Engineer: The target is an archaeal molybdopterin oxidoreductase, possibly just one domain of it: MKNEIICISCPLGCYLTVNHNQNKLKNVIGNRCSLGLNYAKKEILNPERTLTTTVKVSNGNLPLVSVKTSQPIPKNKIFSAMKLLAKIKIDAPVEIGEKIIQNIFDTNANVIATKNIIKMKK

The starting binder is a nanobody, numbered sequentially along its chain: QVQLQESGGGLVQAGGSLRLSCAASGYTFSTYTLGWYRQAPGKEREFVAAIFPLDNTKYADSVKGRFTISRDNAKNTVYLQMNSLKPEDTAVYYCAAARYYTLDFKYWGQGTQVTVSS

Predicted starting complex, target first:
């Protein structure tokens, strides 16, 4: 399989061509340093993304709070994480940095709030 | 502030059963993860069981099949049903609570003694 990606590990922004079979890297073309090779290996063999989304909030000044994963998680777990977070309703007040989910899907990433939500008086 | 109070501890013979209760006061109980930990003399506190906001559960391997965690949101109470008790289960049992889906517990009860005689 062949993928074309742009390395973002350094300012050069190398254009990489990556050949692989499922979970085995065959070669990388276009990298100018080991950072480009490491980037290609991670992106093709074990792609990860930071998830950002919203979670429902009861009794808050806003009905939703923004959240993110504390570190990138495997790309193949993003959809499942969004489905889980869509089911969750949390209660105000919510503080920035508060853990909503610890160690989501055994990724060692937490889902944390990125905004304060204050409790509505009635 | 969440306040937790355990009850139901006591002395029981090996093979017997005991049900612990933990009454909670404070915010909406149903959005909390609730758990039980235990600490035997001279040992570190260890995880026993937890129940999460969507009522999924987690157990330590040493208690699976013997202990059952449950909760009654109307009574703000979490329970630990302990069956087939062994002398190794002797410990102070603590109720714990955390907001949402985490085992990073911030609120703790005073503890209740469970003693299993051989």
């Amino acid at each position: 399989m062949k993928n074309e990606i742009i390395c973002i590990s350094c300012p050069l922004g190398c254009y990489l061509t990556v050949n692989h079979n499922q979970n085995k890297l065959k070669n990388v073309i276009g990298n100018r340093c080991s950072l480009g090779l490491n980037y290609a290996k991670k992106e093709i063999l074990n792609p990860e993304r930071t998830l950002t989304t919203t979670v429902k909030v009861s009794n808050g000044n806003l009905p939703l709070v923004s959240v993110k994963t504390s570190q990138p998680i495997p790309k193949n777990k993003i959809f499942s994480a969004m489905k889980l977070l869509a089911k969750i309703k949390i209660d105000a007040p919510v503080e920035i940095g508060e853990k909503i989910i610890q160690n989501i899907f055994d990724t060692n990433a937490n889902v944390i709030a990125t905004k304060n939500i204050i409790k509505m008086k009635k | 502030q969440v306040q937790l109070q355990e009850s139901g501890g006591g002395l029981v013979q090996a093979g017997g059963s005991l049900r612990l209760s933990c009454a909670a006061s404070g915010y909406t109980f149903s959005t909390y993860t609730l758990g039980w930990y235990r600490q035997a003399p001279g040992k570190e506190r260890e995880f026993v069981a937890a129940i999460f906001p969507l009522d999924n559960t987690k157990y330590a391997d040493s208690v699976k099949g013997r202990f059952t965690i449950s909760r009654d949101n109307a009574k703000n109470t979490v329970y630990l049903q302990m069956n087939s008790l062994k002398p190794e289960d002797t410990a102070v049992y603590y109720c714990a609570a955390a907001r949402y889906y985490t085992l990073d517990f911030k609120y703790w009860g005073q503890g209740t003694q469970v003693t299993v005689s051989s």

Where do they meet?

Analyst: The binder's CDR3 loop runs along the target strand holding Ile100, Ile101 and Gln102, and reaches nearby loop residues, including Ile88, Ile90, Asp91, Glu98 and Lys99. All structures and binding effects here come from computation, not measurement. Each variant is compared with the template, meaning the best design so far.

Engineer: Binder Tyr27, in CDR1, grazes target Lys119. Binder Arg99, in CDR3, forms a salt bridge with target Glu98 and hydrogen bonds to the backbone of Asp91 and Pro93. What does Tyr27Glu+Arg99Ile do to the interaction?

Analyst: It is predicted to loosen it, and no reliable binding arrangement emerges. Isoleucine cannot replace arginine's polar contacts, which is a plausible cause, though the two changes cannot be separated here.

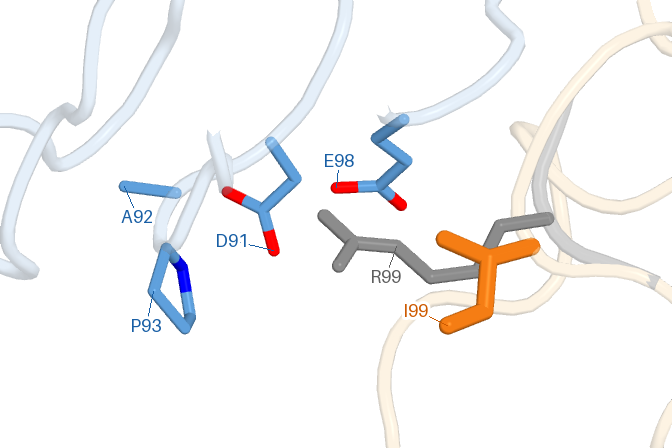
Arg99Ile, overlaid on the earlier pose near target Asp91, Pro93 and Glu98, with the old side chain gray, the new one orange and target residues blue. Only one of the repeated predictions is pictured each time, with dashes for its possible hydrogen bonds; the text counts only contacts that most of the models share.

Engineer: Would one expect Arg99Ala alone, replacing that same salt-bridging arginine, to bind less well than the template?

Analyst: Yes, weaker binding is predicted, again without a dependable pose. This isolates the arginine, and suggests that its reach and positive charge help anchor CDR3.

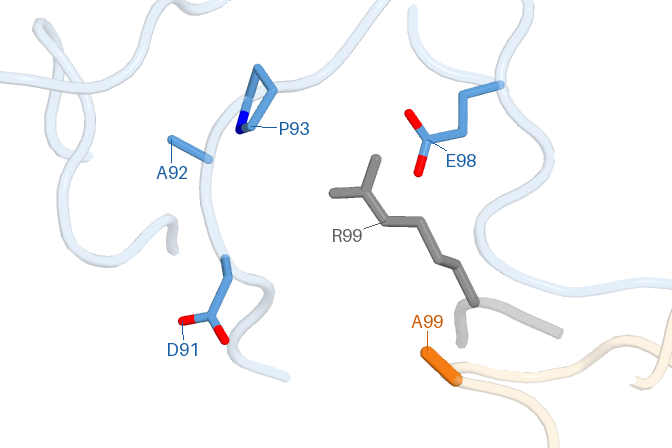
Arg99Ala near target Asp91, Pro93 and Glu98.

Engineer: Binder Tyr100, in CDR3, lies against target Ile90, Glu98 and Ile100 and hydrogen bonds to the backbone of Asp91. If I introduce Tyr100Phe, what happens to binding?

Analyst: Predicted binding increases greatly. The ring keeps its packing but gives up the hydrogen bond. Binder Thr31 now touches target Ile90 and Asp91 and hydrogen bonds to the latter, while binder Thr102 loses its hydrogen bond to target Gln102. Removing the hydroxyl may suit this largely nonpolar spot and let CDR1 settle closer. Phe100 enters the template.

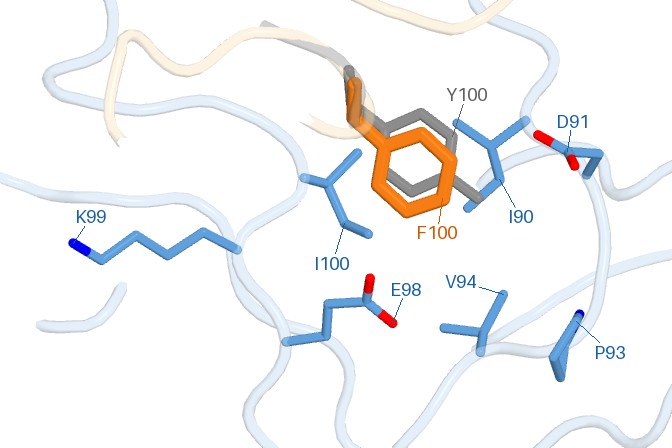
Tyr100Phe among target Ile90, Asp91, Glu98 and Ile100.

Engineer: Binder Tyr101, also in CDR3, rests on target Ile88 and Ile101 and pairs backbone to backbone with target Ile100 and Gln102. Would Tyr101Trp make the binder worse or better?

Analyst: Neither, according to the prediction. Tryptophan keeps the same contacts, while binder Thr31 slips off target Ile90. The larger ring seems to fit without finding new partners, so the template keeps tyrosine.

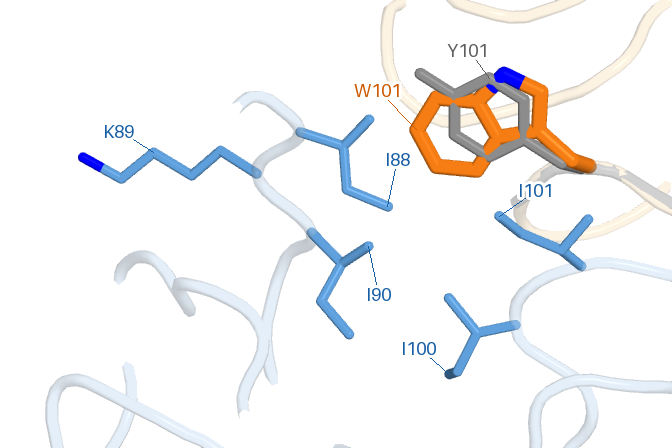
Tyr101Trp beside target Ile88, Ile100 and Ile101.

Engineer: Binder Phe100 sits against target Ile90, Glu98 and Ile100. Is Phe100Leu better, worse or the same as the template?

Analyst: Much worse in predicted binding, with no trustworthy placement on the target. Leucine is hydrophobic too, so this spot probably needs the broad, flat face of a ring.

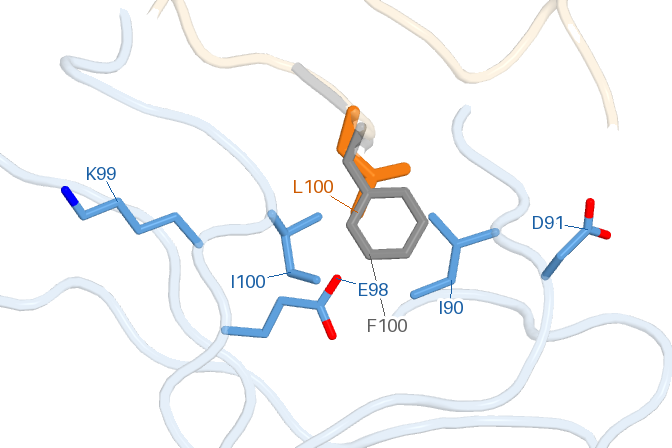
Phe100Leu near target Ile90, Glu98 and Ile100.

Engineer: Binder Leu54, in CDR2, only brushes target Lys87. What does Leu54Phe+Phe100Asp do, changing both it and the ring that lies against target Ile90 and Ile100?

Analyst: The modelled interaction loosens sharply, and the pose becomes uncertain. Aspartate would put a negative charge among isoleucines and close to target Glu98. That could explain the loss, but the effect of binder Phe54 remains unknown.

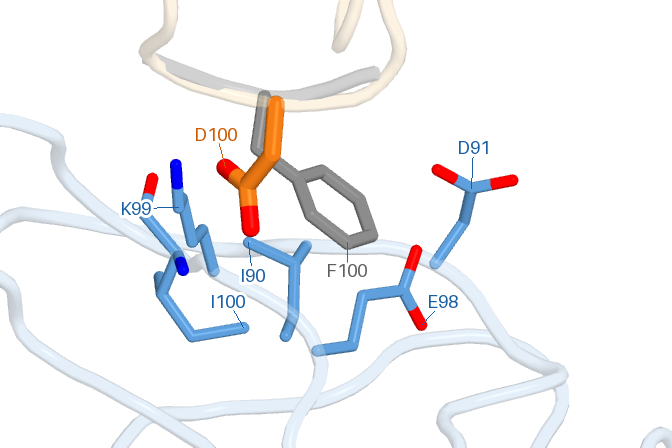
Phe100Asp, overlaid on the earlier pose near target Ile90, Glu98 and Ile100.

Engineer: Back to binder Arg99, which holds target Glu98 and the loop backbone. Is Arg99Met predicted to bind less well than the template?

Analyst: Yes, far weaker binding is predicted, and no convincing complex forms. Methionine is long and flexible but lacks arginine's charge and hydrogen bond donors, so length alone appears insufficient.

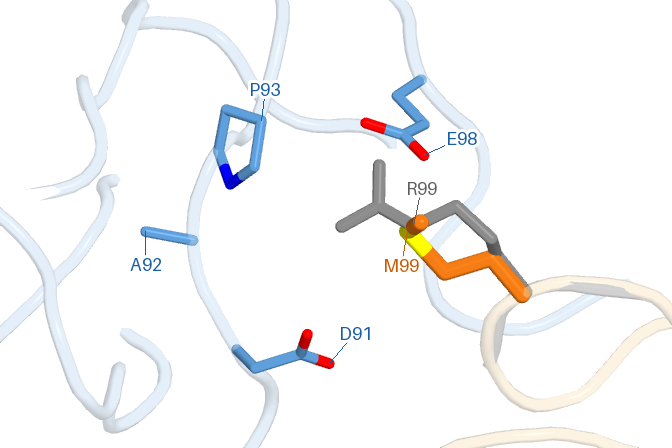
Arg99Met, overlaid on the earlier pose near target Asp91, Pro93 and Glu98.

Engineer: Binder Leu103, in CDR3, hydrogen bonds through its backbone to target Gln102. If I change it along with the arginine that bridges to target Glu98, as Arg99Phe+Leu103Ile, what happens?

Analyst: Computed binding drops steeply, leaving no reliable pose. Isoleucine could in principle keep a backbone bond, whereas phenylalanine cannot make a salt bridge. Losing the arginine is the likelier cause, although Leu103Ile is not isolated.

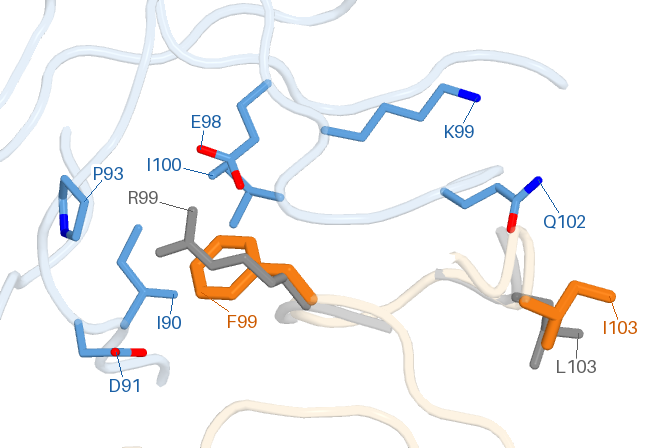
Arg99Phe+Leu103Ile, overlaid on the earlier pose near target Asp91, Pro93, Glu98 and Gln102.

Engineer: Binder Asp104, in CDR3, forms a salt bridge with target Lys99 and a hydrogen bond with Gln102. Would Asp104Ser make binding worse or better?

Analyst: Worse, by prediction. Serine hydrogen bonds to both target residues, but the salt bridge is gone. Binder Leu54 settles against target Lys87, and binder Thr102 trades contact with target Lys99 for a hydrogen bond to Gln102. Neutral hydrogen bonds apparently fall short of the charge pair.

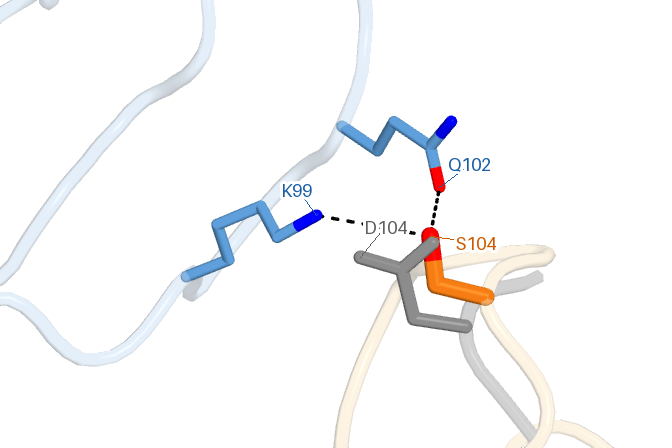
Asp104Ser beside target Lys99 and Gln102.

Engineer: Binder Tyr101 covers target Ile88 and Ile101 while its backbone pairs with the strand. Is Tyr101Lys better, worse or the same?

Analyst: It is predicted to be much worse, and its position on the target is unresolved. A flexible, positively charged side chain is probably a poor substitute for a ring on these isoleucines.

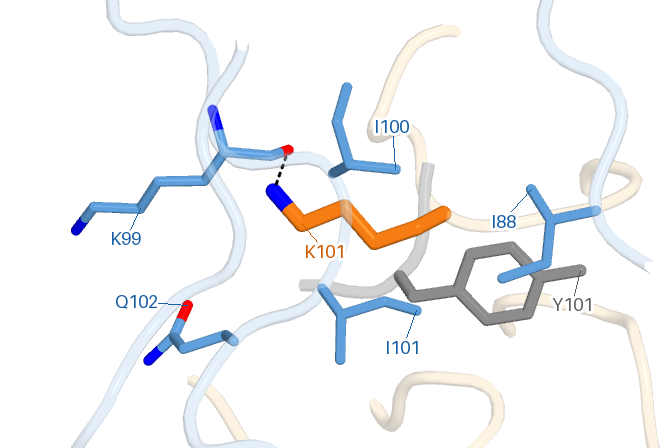
Tyr101Lys near target Ile88, Ile100, Ile101 and Gln102.

Engineer: Binder Tyr27 has no steady contact in this template, while binder Phe100 lies against target Ile90, Glu98 and Ile100. What does Tyr27Thr+Phe100Thr do to the interaction?

Analyst: It loosens it greatly in the model. Binder Thr100 touches target Ile100 and hydrogen bonds to the backbone of Lys99, but misses Ile90 and Glu98. In CDR1, Thr27 grazes target Asp91, Tyr32 hydrogen bonds to it, and Thr31 leaves target Ile90 and Asp91 for Lys89. Binder Leu54 meets target Lys87. These new contacts seem unable to replace the ring, though either change may contribute to the loss.

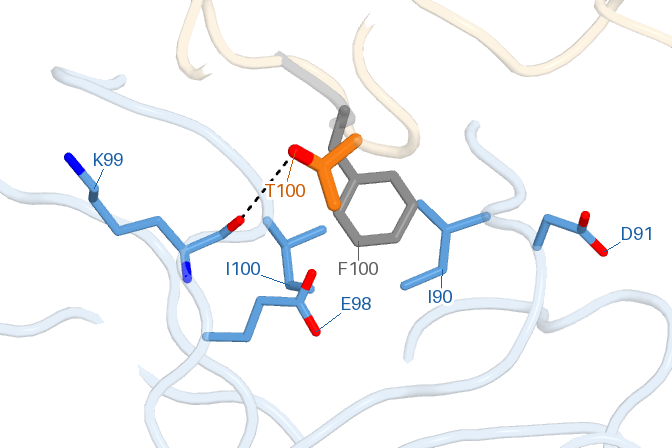
Phe100Thr among target Ile90, Glu98, Lys99 and Ile100.

Engineer: Would one expect Arg99Glu to bind less well, with glutamate where binder Arg99 meets target Glu98, Asp91 and Pro93?

Analyst: Yes, much weaker binding is predicted, with no credible pose. The reversed charge would face acidic side chains and backbone carbonyls, likely turning attraction into repulsion.

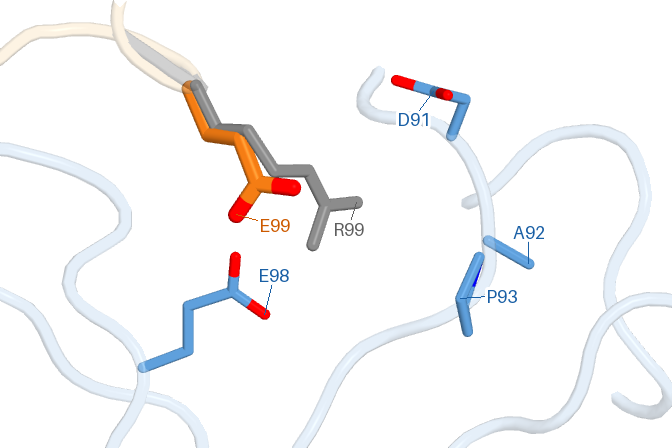
Arg99Glu, overlaid on the earlier pose near target Asp91, Pro93 and Glu98.

Engineer: Binder Tyr101 rests on target Ile88 and Ile101, and binder Asp104 engages target Lys99 and Gln102. What happens if I introduce Tyr101Leu+Asp104Ala?

Analyst: Predicted binding decreases sharply, and the binder has no well-defined placement. An aromatic contact and a salt bridge are removed together, so either loss, or both, could be responsible.

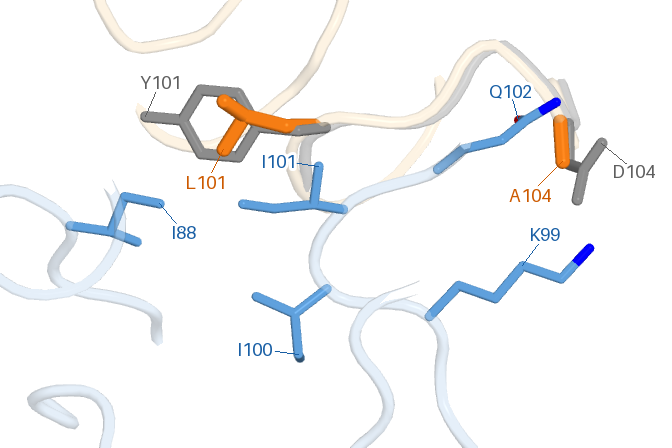
Tyr101Leu+Asp104Ala near target Ile88, Lys99, Ile101 and Gln102.

Engineer: In the binder's CDR2, neither Pro53 nor Asn56 makes steady contact with the target. Would Pro53Met+Asn56Asp make binding worse or better?

Analyst: Better, the prediction says. Binder Met53 reaches target Ile88, and binder Leu54 rests against target Lys87, while binder Asp56 has no steady partner. Methionine plausibly extends the hydrophobic interface, but the gain belongs to the pair of changes. Both join the template.

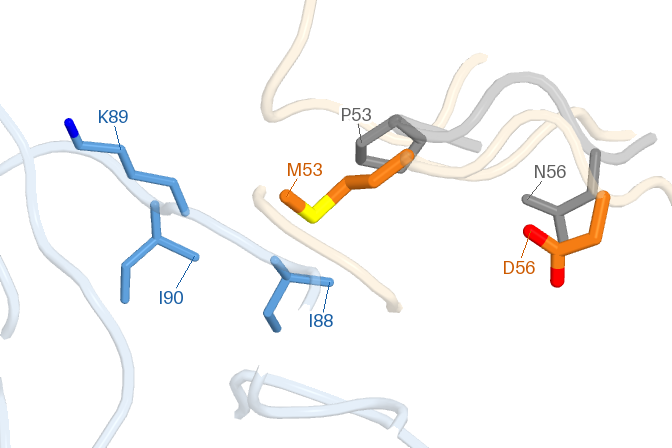
Pro53Met+Asn56Asp near target Ile88, Lys89 and Ile90.

Engineer: In this template, binder Tyr101 touches target Ile101 and keeps its backbone pairing with target Ile100 and Gln102. Is Tyr101Asp better, worse or the same?

Analyst: Predicted binding is worse. Aspartate retains those contacts, and binder Met53 and Leu54 gain target Ile90 and Leu84 respectively, but binder Thr31 loses its hold on target Ile90 and Asp91. Backbone pairing evidently can survive without the ring. The cost may come from placing a charge on a nonpolar surface, from the lost CDR1 contacts, or from both.

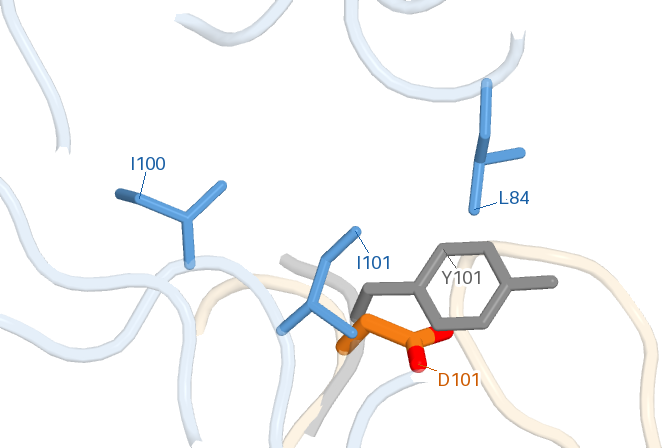
Tyr101Asp beside target Leu84, Ile100 and Ile101.

Engineer: Binder Asp104 still forms its salt bridge with target Lys99. What does Asp104Tyr do to the interaction?

Analyst: It is predicted to loosen it greatly. Tyrosine leans on target Gln102 instead, and binder Thr102 leaves target Lys99 and hydrogen bonds to Gln102. Binder Arg99 gains a salt bridge with target Asp91, but that does not compensate. As with serine, the lost charge pair is the likely cause, and the bulk may add to it.

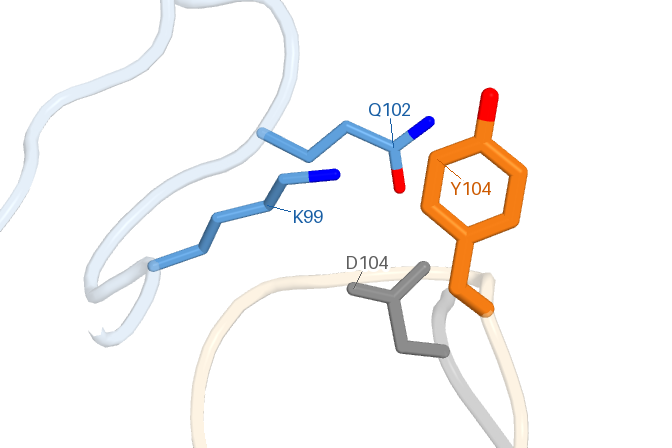
Asp104Tyr beside target Lys99 and Gln102.

Engineer: Binder Tyr101 lies on target Ile101 and pairs with the strand. With Met53 and Asp56 now in the binder, is Tyr101Trp expected to bind less well than the template?

Analyst: No, better binding is predicted. Tryptophan keeps the backbone pairing and spans target Leu84, Ile88 and Ile101. Binder Met53 gains target Ile90, while binder Arg99 loses its hydrogen bond to the backbone of target Asp91. The same change was neutral earlier, so the altered CDR2 may help the larger ring reach Leu84. Trp101 is kept.

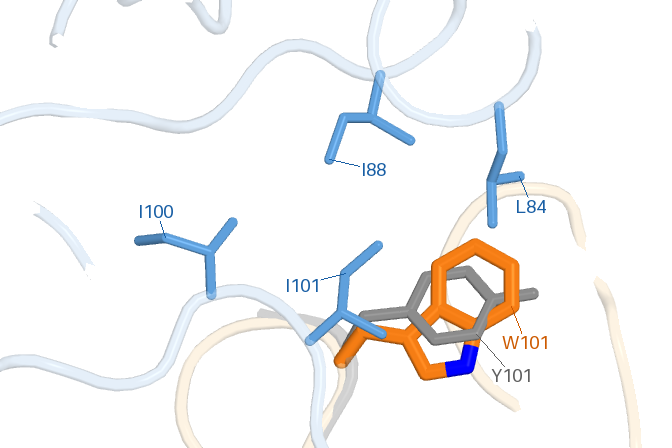
Tyr101Trp among target Leu84, Ile88, Ile100 and Ile101.

Engineer: Which design comes out best overall?

Analyst: The one carrying Pro53Met+Asn56Asp+Tyr100Phe+Tyr101Trp. It is predicted to bind far better than the start, with a confidently modelled interface: QVQLQESGGGLVQAGGSLRLSCAASGYTFSTYTLGWYRQAPGKEREFVAAIFMLDDTKYADSVKGRFTISRDNAKNTVYLQMNSLKPEDTAVYYCAAARFWTLDFKYWGQGTQVTVSS

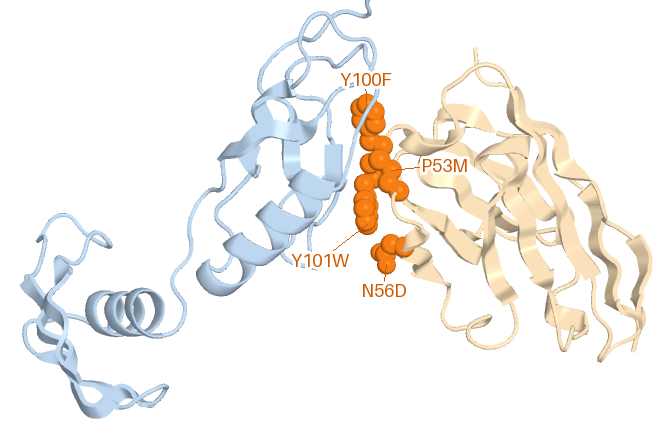
The whole final complex, with the target pale blue, the binder pale orange and side chains that differ from the start as orange spheres.

Engineer: So what does this target want from a binder?

Analyst: The predictions favor a CDR3 that pairs its backbone with the target strand at Ile100 and Gln102, with aromatic side chains flanked by charged ones. At binder position 100 they favor phenylalanine, against target Ile90, Glu98 and Ile100. At binder position 101 they favor a large ring, with tryptophan ahead once CDR2 is changed, covering target Leu84, Ile88 and Ile101. On either side, binder Arg99 meets target Glu98 and the backbone of Pro93, and binder Asp104 meets target Lys99.

Around that core, the best design has Thr31 against target Ile90 and Asp91, and hydrophobic Met53 and Leu54 against target Ile90, Ile88 and Lys87. The predictions argue against removing either flanking charge, replacing binder Phe100 with a smaller nonaromatic residue, or putting a charge at binder position 101.